Side-chain substitutions in a minibinder against fucose mutarotase

Target, fucose mutarotase from jawed vertebrates: MVVLKGIPHILSPELLYALAKMGHGDELVLADSNFPTSSICAHGPKEIRADGLGIPQLLEAILKLLPLDTYVSCPAAVMDLVESDKLKGLPVPVWDIYSQLLHLNNAQSNLDKVERFAFYERAKKAFAVVATGETALYGNLILKKGVISAENLK

Starting binder, 67 residues: GEEREFRRYLRSFRRTRAQLEAMLRAAEERGGSRREIRNIRYLLRILYRIVRRRFRDYLRRRRRRNQ

Folding the sequences together gives this model.
């Protein structure tokens, strides 16, 4: 991996290219290890590998470069629990970590909770899916790209 | 105000920490993979880094307000 000044080293050239090519409103999926990445990407999204990396570390690095959409109330979304896991009261502590990382980077920190099949349909329309080594159940995260403010273009 | 907001965050932090610690214990008892255990420990490290930053920001804002 070649390191560039000002660019987090964990962001591969392929991921950097995708972030730069995404337009306003395009979405990026950070997929946990249980997500059917190859099946989803067969529908159109670019498949980007980030094996061995967790979603929180990738998210923190991505948020340094990728502006999130401010025209929607929740530019970040997670896959909601299926009914059986809701009944078990299955905790998903990684979601709080996502919210805090968003907050610390001045993004809307509320997470839209999207039903599983709706999440898959949304993912099929994403610009890219990043397959990660995240082992947290329900760790999948969608980010919607926004615009860079004039202040930040200087 | 700012103290109430930070105390609300601390309650969230404590809940999340307890959940991660319980998950770590359960994974160790089940003989979970080294990768899974390492990831949970990594999440705990991130959580502690966040609380330290949130506390520092809170003190800075409080100090600035008092000036």
């Amino acid at each position: 991996m070649v390191v560039l000044k000002g660019i987090p080293h964990i962001l591969s050239p392929e991921l950097l290219y995708a972030l730069a090519k995404m337009g306003h409103g395009d979405e990026l999926v950070l997929a946990d290890s249980n997500f059917p990445t190859s099946s989803i990407c067969a529908h159109g999204p670019k498949e980007i590998r980030a094996d061995g990396l967790g979603i929180p570390q990738l998210l923190e690095a991505i948020l340094k470069l990728l502006p999130l959409d401010t025209y929607v109330s929740c530019p970040a979304a997670v896959m909601d629990l299926v009914e059986s896991d809701k009944l078990k009261g299955l905790p998903v502590p990684v979601w709080d970590i996502y919210s805090q990382l968003l907050h610390l980077n001045n993004a809307q920190s509320n997470l839209d909770k999207v039903e599983r099949f709706a999440f898959y349909e949304r993912a099929k329309k994403a610009f890219a899916v990043v397959a990660t080594g995240e082992t947290a159940l329900y760790g999948n995260l969608i980010l919607k790209k926004g615009v860079i403010s004039a202040e930040n273009l200087k | 105000g700012e103290e109430r907001e930070f105390r609300r965050y601390l309650r969230s932090f404590r809940r999340t920490r307890a959940q991660l610690e319980a998950m770590l214990r359960a994974a160790e008892e089940r003989g979970g993979s080294r990768r899974e255990i390492r990831n949970i420990r990594y999440l705990l490290r991130i959580l502690y880094r966040i609380v330290r930053r949130r506390f520092r920001d809170y003190l800075r804002r409080r100090r600035r307000r008092n000036q």

The site was a mostly helical surface of the target, with hydrophobic Pro56, Pro93, Ile97, Leu101 and Leu104 among polar Gln57, Glu60, Asp96 and Gln100, plus a loop running from Gly133 to Ala136. The binder's first helix lay along the target from Pro91 to Gln100. Its second helix ran from that loop, past target Pro56, to target Leu104.

All structures here, and the direction of every change in binding, came from computation and were never checked by experiment. Each trial was built on the running best, initially the starting binder, and compared with it. Every substitution was in the binder.

1. Gln19→Leu replaced a first-helix residue that rested against target Pro91 and Pro93. The substitution was predicted to destabilize the complex severely, and the variant could not be placed reliably on the target. Leucine would seem a reasonable partner for proline rings, so the contacts did not explain this, though a polar amide may have suited the edge of the site better.

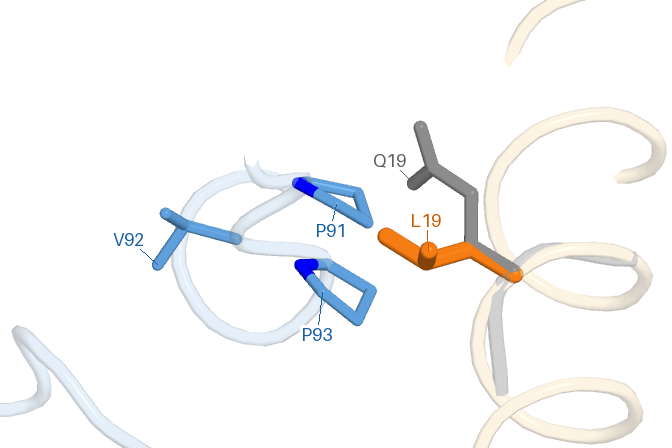
Gln19→Leu overlaid near target Pro91, Val92 and Pro93, with the old side chain gray, the new one orange and target residues blue. The close-ups each come from a single predicted structure, whose polar contacts are dashed; the description keeps to bonds found in a majority of the models.

2. Arg54→Asn shortened a second-helix residue that hydrogen-bonded to target Gln100 and lay against His103 and Leu104. Predicted binding weakened sharply, with no dependable docking arrangement. Asparagine can form hydrogen bonds too, but it probably lacked the length to reach Gln100 while also covering the other two target residues.

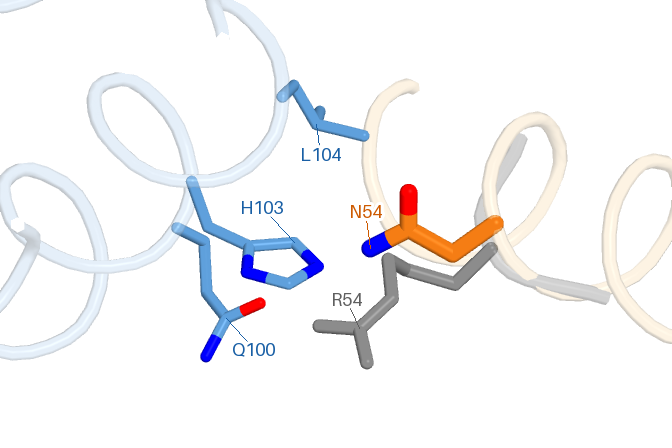
Arg54→Asn overlaid beside target Gln100, His103 and Leu104.

3. Tyr42→Phe removed the hydroxyl from a second-helix residue that touched target Gln57 and hydrogen-bonded to its backbone. The modelled interface deteriorated greatly, leaving the binder's position uncertain. The ring was retained, which suggested that a wholly nonpolar side chain was a poor match for this spot.

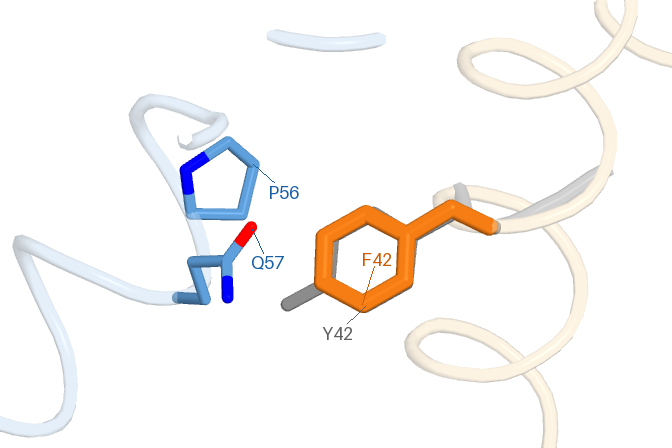
Tyr42→Phe overlaid next to target Pro56 and Gln57.

4. Tyr42→His, Arg49→Lys and Ile50→Val came together on the second helix. Tyr42 contacted target Gln57, Arg49 formed a salt bridge with target Glu60, and Ile50 nestled among target Gln100, Leu101 and Leu104. The combination was predicted to weaken binding greatly, and no clear placement emerged. Each replacement was smaller than the original, so losses of reach and packing may have added up, but none could be blamed individually.

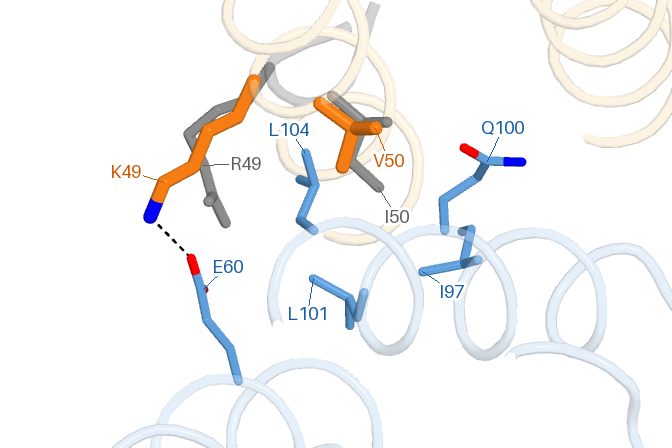
Ile50→Val and Arg49→Lys with target Glu60, Ile97, Gln100, Leu101 and Leu104.

5. Thr16→Lys altered a first-helix residue that sat against target Pro93 and Asp96 and hydrogen-bonded to the latter. A large destabilization was predicted, without a trustworthy binding geometry. Although lysine's charge complements aspartate, its long, flexible chain probably could not reproduce threonine's close fit.

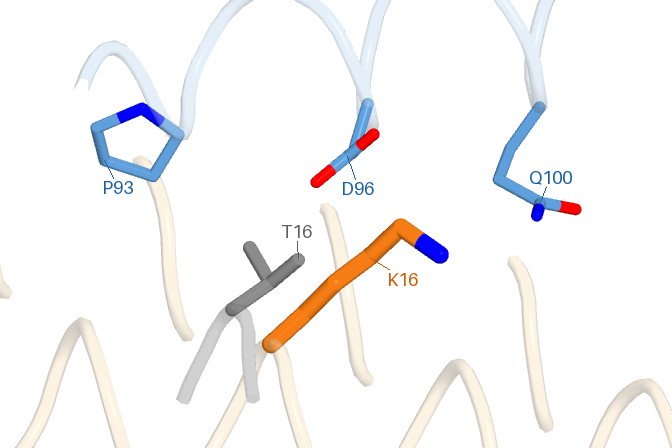
Thr16→Lys among target Pro93, Asp96 and Gln100.

6. Asn39→Gln added a methylene to a second-helix residue that hydrogen-bonded to Glu134 and Thr135 in the target loop. The modelled interface deteriorated markedly. Glutamine kept the bond to Glu134 but lost the one to Thr135. Since the amide was unchanged, the likely problem was its distance from the binder backbone.

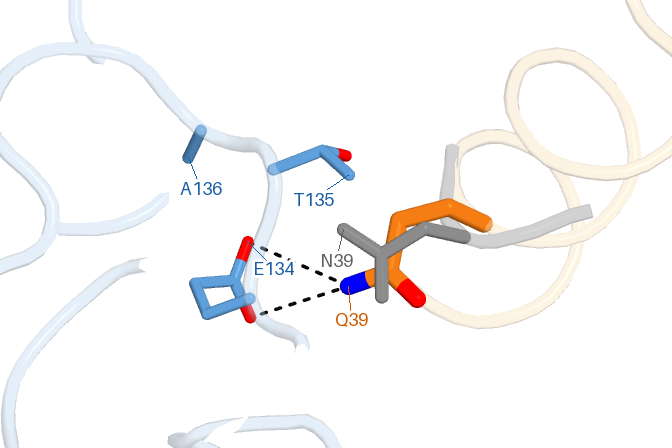
Asn39→Gln facing target Glu134, Thr135 and Ala136.

7. Arg54→Ala left only a methyl group where arginine had met target Gln100, His103 and Leu104. Binding was predicted to weaken substantially, and the binder had no well-defined position. Together with the asparagine result, this suggested that position 54 needed a long side chain offering both packing and a polar tip.

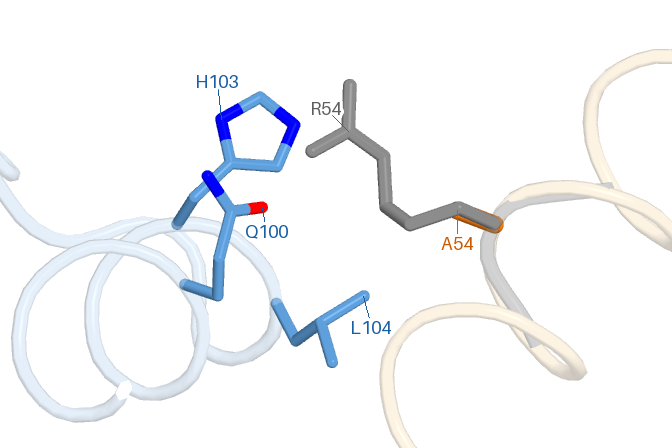
Arg54→Ala overlaid with target Gln100, His103 and Leu104.

8. Ser12→Glu, Thr16→Asp and Arg54→Trp involved both helices. Ser12 and Thr16 had each hydrogen-bonded to target Asp96, while Arg54 engaged target Gln100, His103 and Leu104. The set was predicted to destabilize the complex heavily, and no credible arrangement was found. Placing carboxylates beside target Asp96 plausibly caused repulsion, although the loss of binder Arg54 could also have accounted for the result.

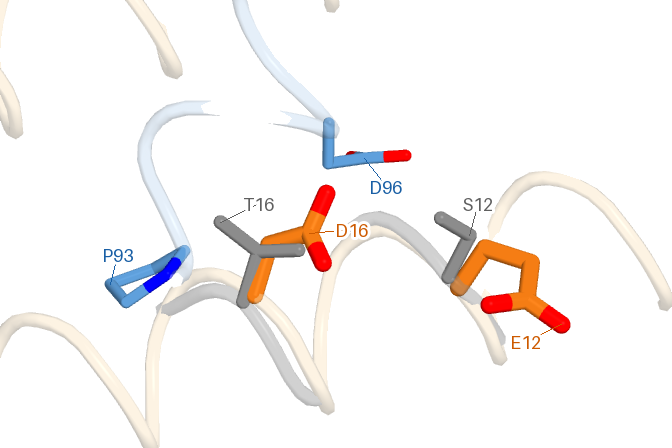
Thr16→Asp and Ser12→Glu overlaid near target Pro93 and Asp96.

9. Gly32→Ala, Tyr42→Gln and Arg65→Ala were combined. Only Tyr42 had a steady partner, target Gln57; Gly32 lay in the binder's connecting loop and Arg65 near its C-terminus. The modelled interface improved, and the variant became the running best, carrying all three substitutions forward. Gln42 touched target Gln57 without the backbone hydrogen bond, so that bond was dispensable in this setting. Glutamine may have supplied the polarity that phenylalanine lacked, or the alanines may have helped the binder's own fold, but their contributions could not be separated.

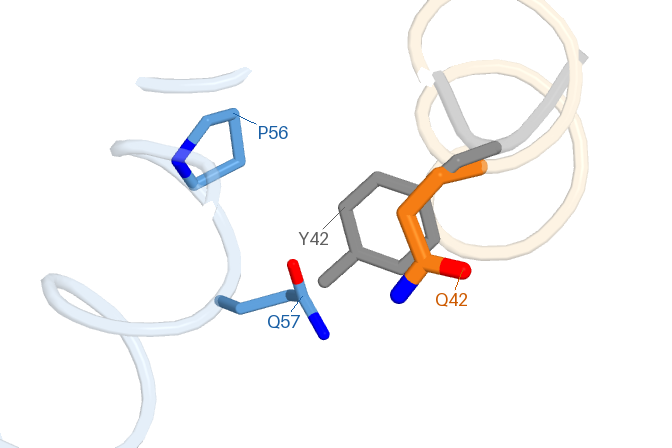
Tyr42→Gln beside target Pro56 and Gln57.

10. Arg35→Ala trimmed a residue early in the second helix that only grazed target Gly133 and Thr135. This was predicted to strengthen binding, and it was kept in the new running best. Ala35 made no lasting target contact. Elsewhere, binder Ser12 regained the hydrogen bond to target Asp96 seen at the start, while binder Thr16 stopped packing against that aspartate. Exchanging a flexible, little-used side chain for helix-favoring alanine may have let the binder settle more comfortably.

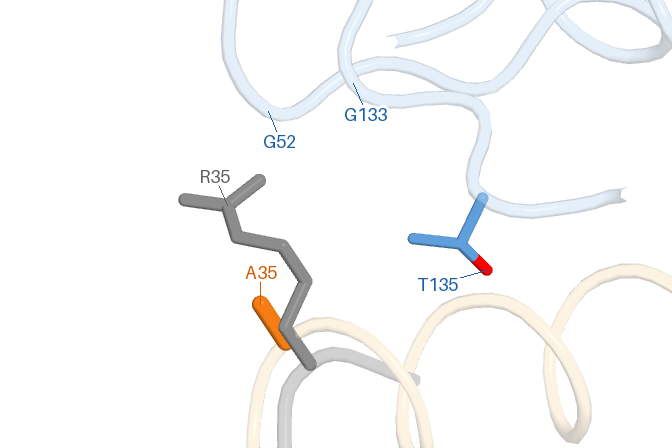
Arg35→Ala with target Gly52, Gly133 and Thr135.

11. Tyr9→Phe, Glu36→Arg and Ile46→Phe came next. On the first helix, Tyr9 touched target Gln100; on the second, Glu36 touched target Thr135 and Ile46 met target Pro56 and Gln57. Predicted binding was far weaker. Phe9 kept its contact, Arg36 added a hydrogen bond to target Thr135, and Phe46 reached further, to target Glu60, Ile97 and Leu101. However, the binder shifted: its Ser12 lost the bond to target Asp96, and its Asn39 lost packing against target Glu134 and a bond to the Thr135 backbone. The local gains apparently did not repay those losses.

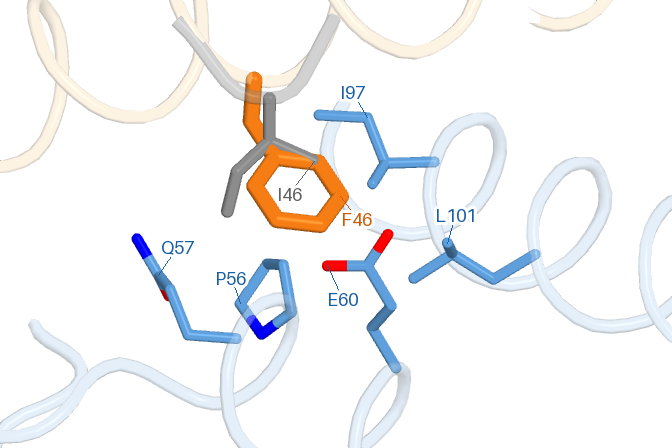
Ile46→Phe among target Pro56, Gln57, Glu60, Ile97 and Leu101.

12. Gln19→Asn, Leu20→Thr and Asp57→Tyr changed two first-helix residues lying against target Pro93 and a second-helix residue that brushed target Leu104. The modelled interface deteriorated badly. Asn19 retained the contacts with target Pro91 and Pro93, but Thr20 scarcely reached Pro93 and Tyr57 had no steady partner. Binder Thr16 also came off Pro93, and hydrogen bonds were both gained and lost elsewhere. Poorer coverage of that proline was a plausible cause, though no substitution was isolated.

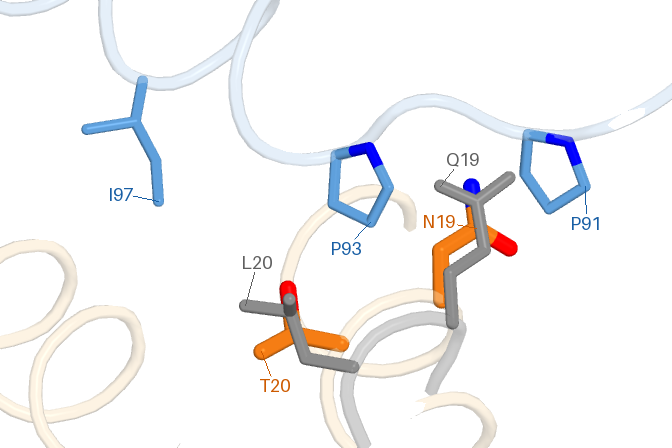
Gln19→Asn and Leu20→Thr near target Pro91, Pro93 and Ile97.

13. Glu36→Arg, this time alone, reversed the charge of the residue resting against target Thr135. It was predicted to destabilize the complex greatly, and the docking became unreliable. This substitution could therefore have been enough to explain trial 11. The old contact did not reveal why, but another positive charge on an arginine-rich helix may have upset the binder's own electrostatics.

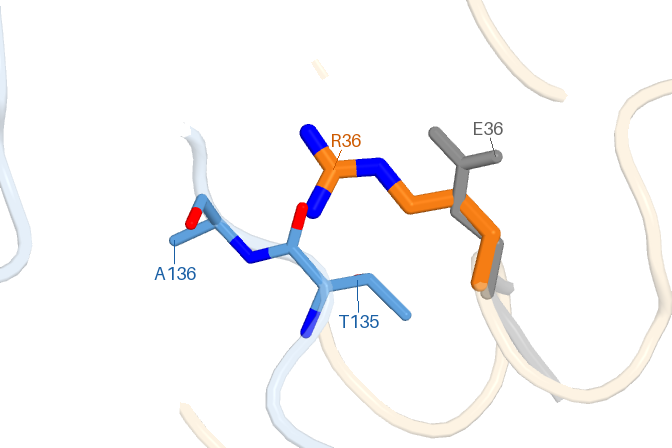
Glu36→Arg overlaid by target Thr135 and Ala136.

14. Gly1→Ser, Leu43→Asn and Ile46→Phe were made together. Gly1 had no regular target contact, Leu43 lay against target Pro56 and Ile97, and Ile46 against target Pro56 and Gln57. Predicted binding was essentially unchanged, so the running best stayed. Asn43 exchanged hydrophobic packing for a hydrogen bond to target Glu134, while Phe46 again extended to target Glu60, Ile97 and Leu101. The ring may have compensated for the missing leucine; at least in this combination, it was tolerated.

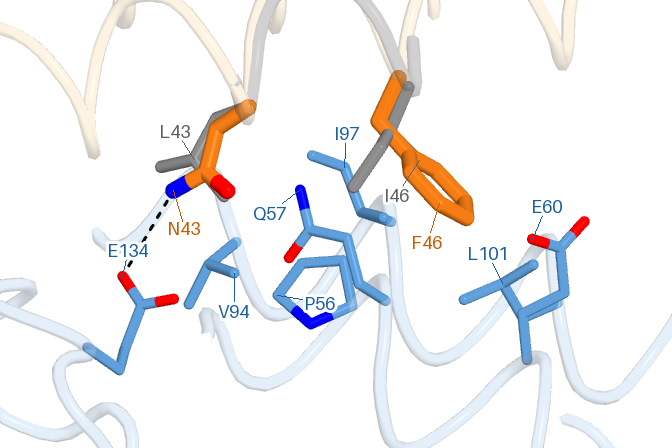
Ile46→Phe and Leu43→Asn with target Pro56, Gln57, Glu60, Ile97, Leu101 and Glu134.

15. Glu5→Ser, Ile46→Gln and Arg53→Trp spanned both helices. Glu5 skimmed target His103, Ile46 contacted target Pro56 and Gln57, and Arg53 leaned on target Leu104. A steep loss of stability was predicted for the complex. The binder docked differently, with Gln46 against target Leu65, Trp53 against target Pro8 and His9, and Ser5 unengaged. A polar residue at 46 or a bulky ring at 53 may have disfavored the original site.

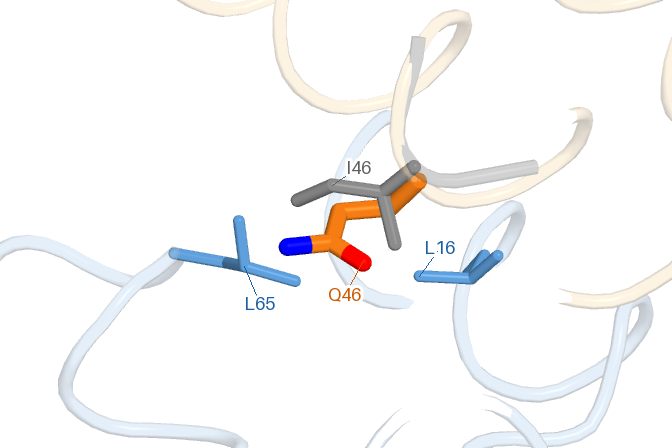
Ile46→Gln with target Leu16 and Leu65, the two binders superimposed.

16. Arg53→Met removed the charge from the residue lying against target Leu104. The modelled interface neither improved nor deteriorated appreciably, and the substitution was not carried forward. Met53 preserved the contact, and binder Ile50 additionally touched target Ile97. Arginine had probably contributed here through its aliphatic stem, which methionine could mimic.

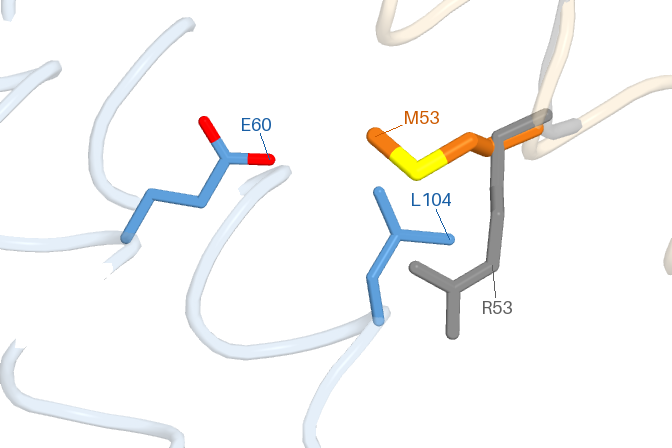
Arg53→Met beside target Glu60 and Leu104.

17. Glu36→Arg, Ile50→Leu and Arg54→Ala all fell on the second helix. Glu36 had touched target Thr135, while Ile50 and Arg54 shared the target helix around Gln100 and Leu104. Binding was predicted to weaken drastically. In a different docking arrangement, Arg36 hydrogen-bonded to the backbone of target Ala20 but sat near the like charge of target Lys145, Leu50 met target Pro8 and His9, and Ala54 had no consistent partner. The substitutions at 36 and 54 had each been harmful alone, so little could be inferred about leucine at 50.

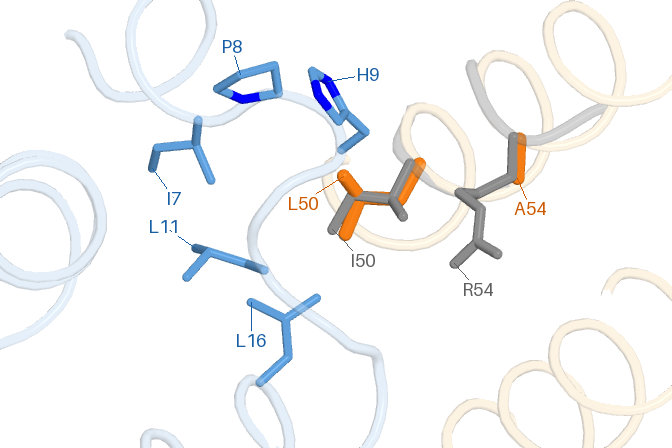
Ile50→Leu and Arg54→Ala with target Ile7, Pro8, His9, Leu11 and Leu16, the two binders superimposed.

18. Glu36→Leu, Asn39→Met and Ile46→Tyr replaced the polar residues facing the target loop at Glu134 and Thr135, along with the isoleucine against target Pro56 and Gln57. The modelled interface deteriorated severely. The binder moved to another surface, where Leu36 grazed target Ile148, Met39 contacted target Ile148 and Leu153, and Tyr46 lay among target Leu4, Ile7, Leu11 and Leu16. Losing the hydrogen bonds to the loop while adding hydrophobic surface may have encouraged the move.

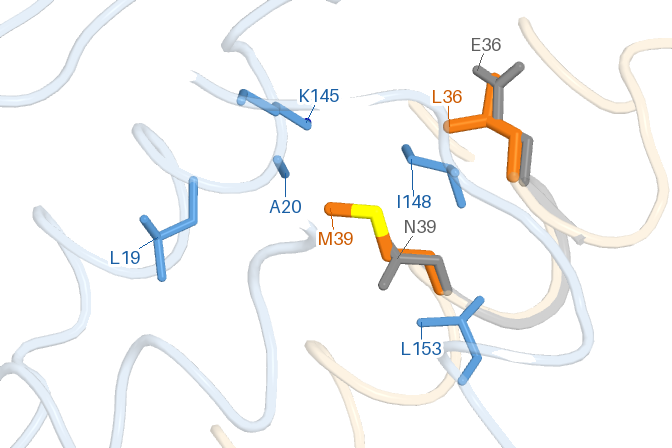
Asn39→Met and Glu36→Leu with target Leu19, Ala20, Lys145, Ile148 and Leu153, the two binders superimposed.

The best design overall came from trial 10. It carried Gly32→Ala, Arg35→Ala, Tyr42→Gln and Arg65→Ala, and was predicted to bind far better than the starting binder.

Final sequence: GEEREFRRYLRSFRRTRAQLEAMLRAAEERGASRAEIRNIRQLLRILYRIVRRRFRDYLRRRRRANQ

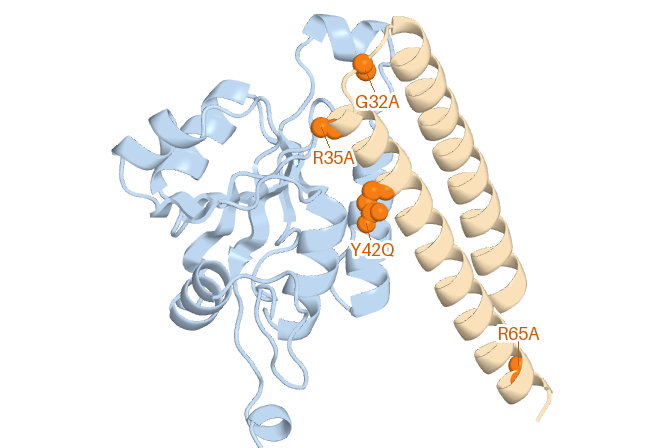
The whole final complex, with the target pale blue, the binder pale orange and side chains that differ from the start as orange spheres.

On the binder's first helix, the predictions favored small hydroxyl residues, Ser12 and Thr16, for hydrogen bonding to target Asp96. Binder Thr16, Gln19, Leu20 and Met23 surrounded target Pro93, and binder Tyr9 lay against target Gln100.

On the second helix, they favored Glu36 and the short amide of Asn39 facing the target loop. Hydrophobic Leu43, Ile46 and Ile50 of the binder covered the target patch of Pro56, Ile97, Leu101 and Leu104. Beside them, binder Arg49 paired with target Glu60, and the long Arg54 reached target Gln100, His103 and Leu104. Single substitutions best supported the preferences at binder positions 16, 19, 36, 39 and 54. Alanine was preferred to arginine at 35, methionine was tolerated at 53, and glutamine at 42 or the Asn43 and Phe46 pair was accommodated in the combinations tried.

The predictions argued against shortening binder Arg54, lengthening Asn39, reversing the charge of Glu36, putting a charged residue at 16, or placing nonpolar leucine at 19 or phenylalanine at 42. They favored keeping the closely fitted contacts and trimming loosely engaged side chains over adding bulk to gain new contacts.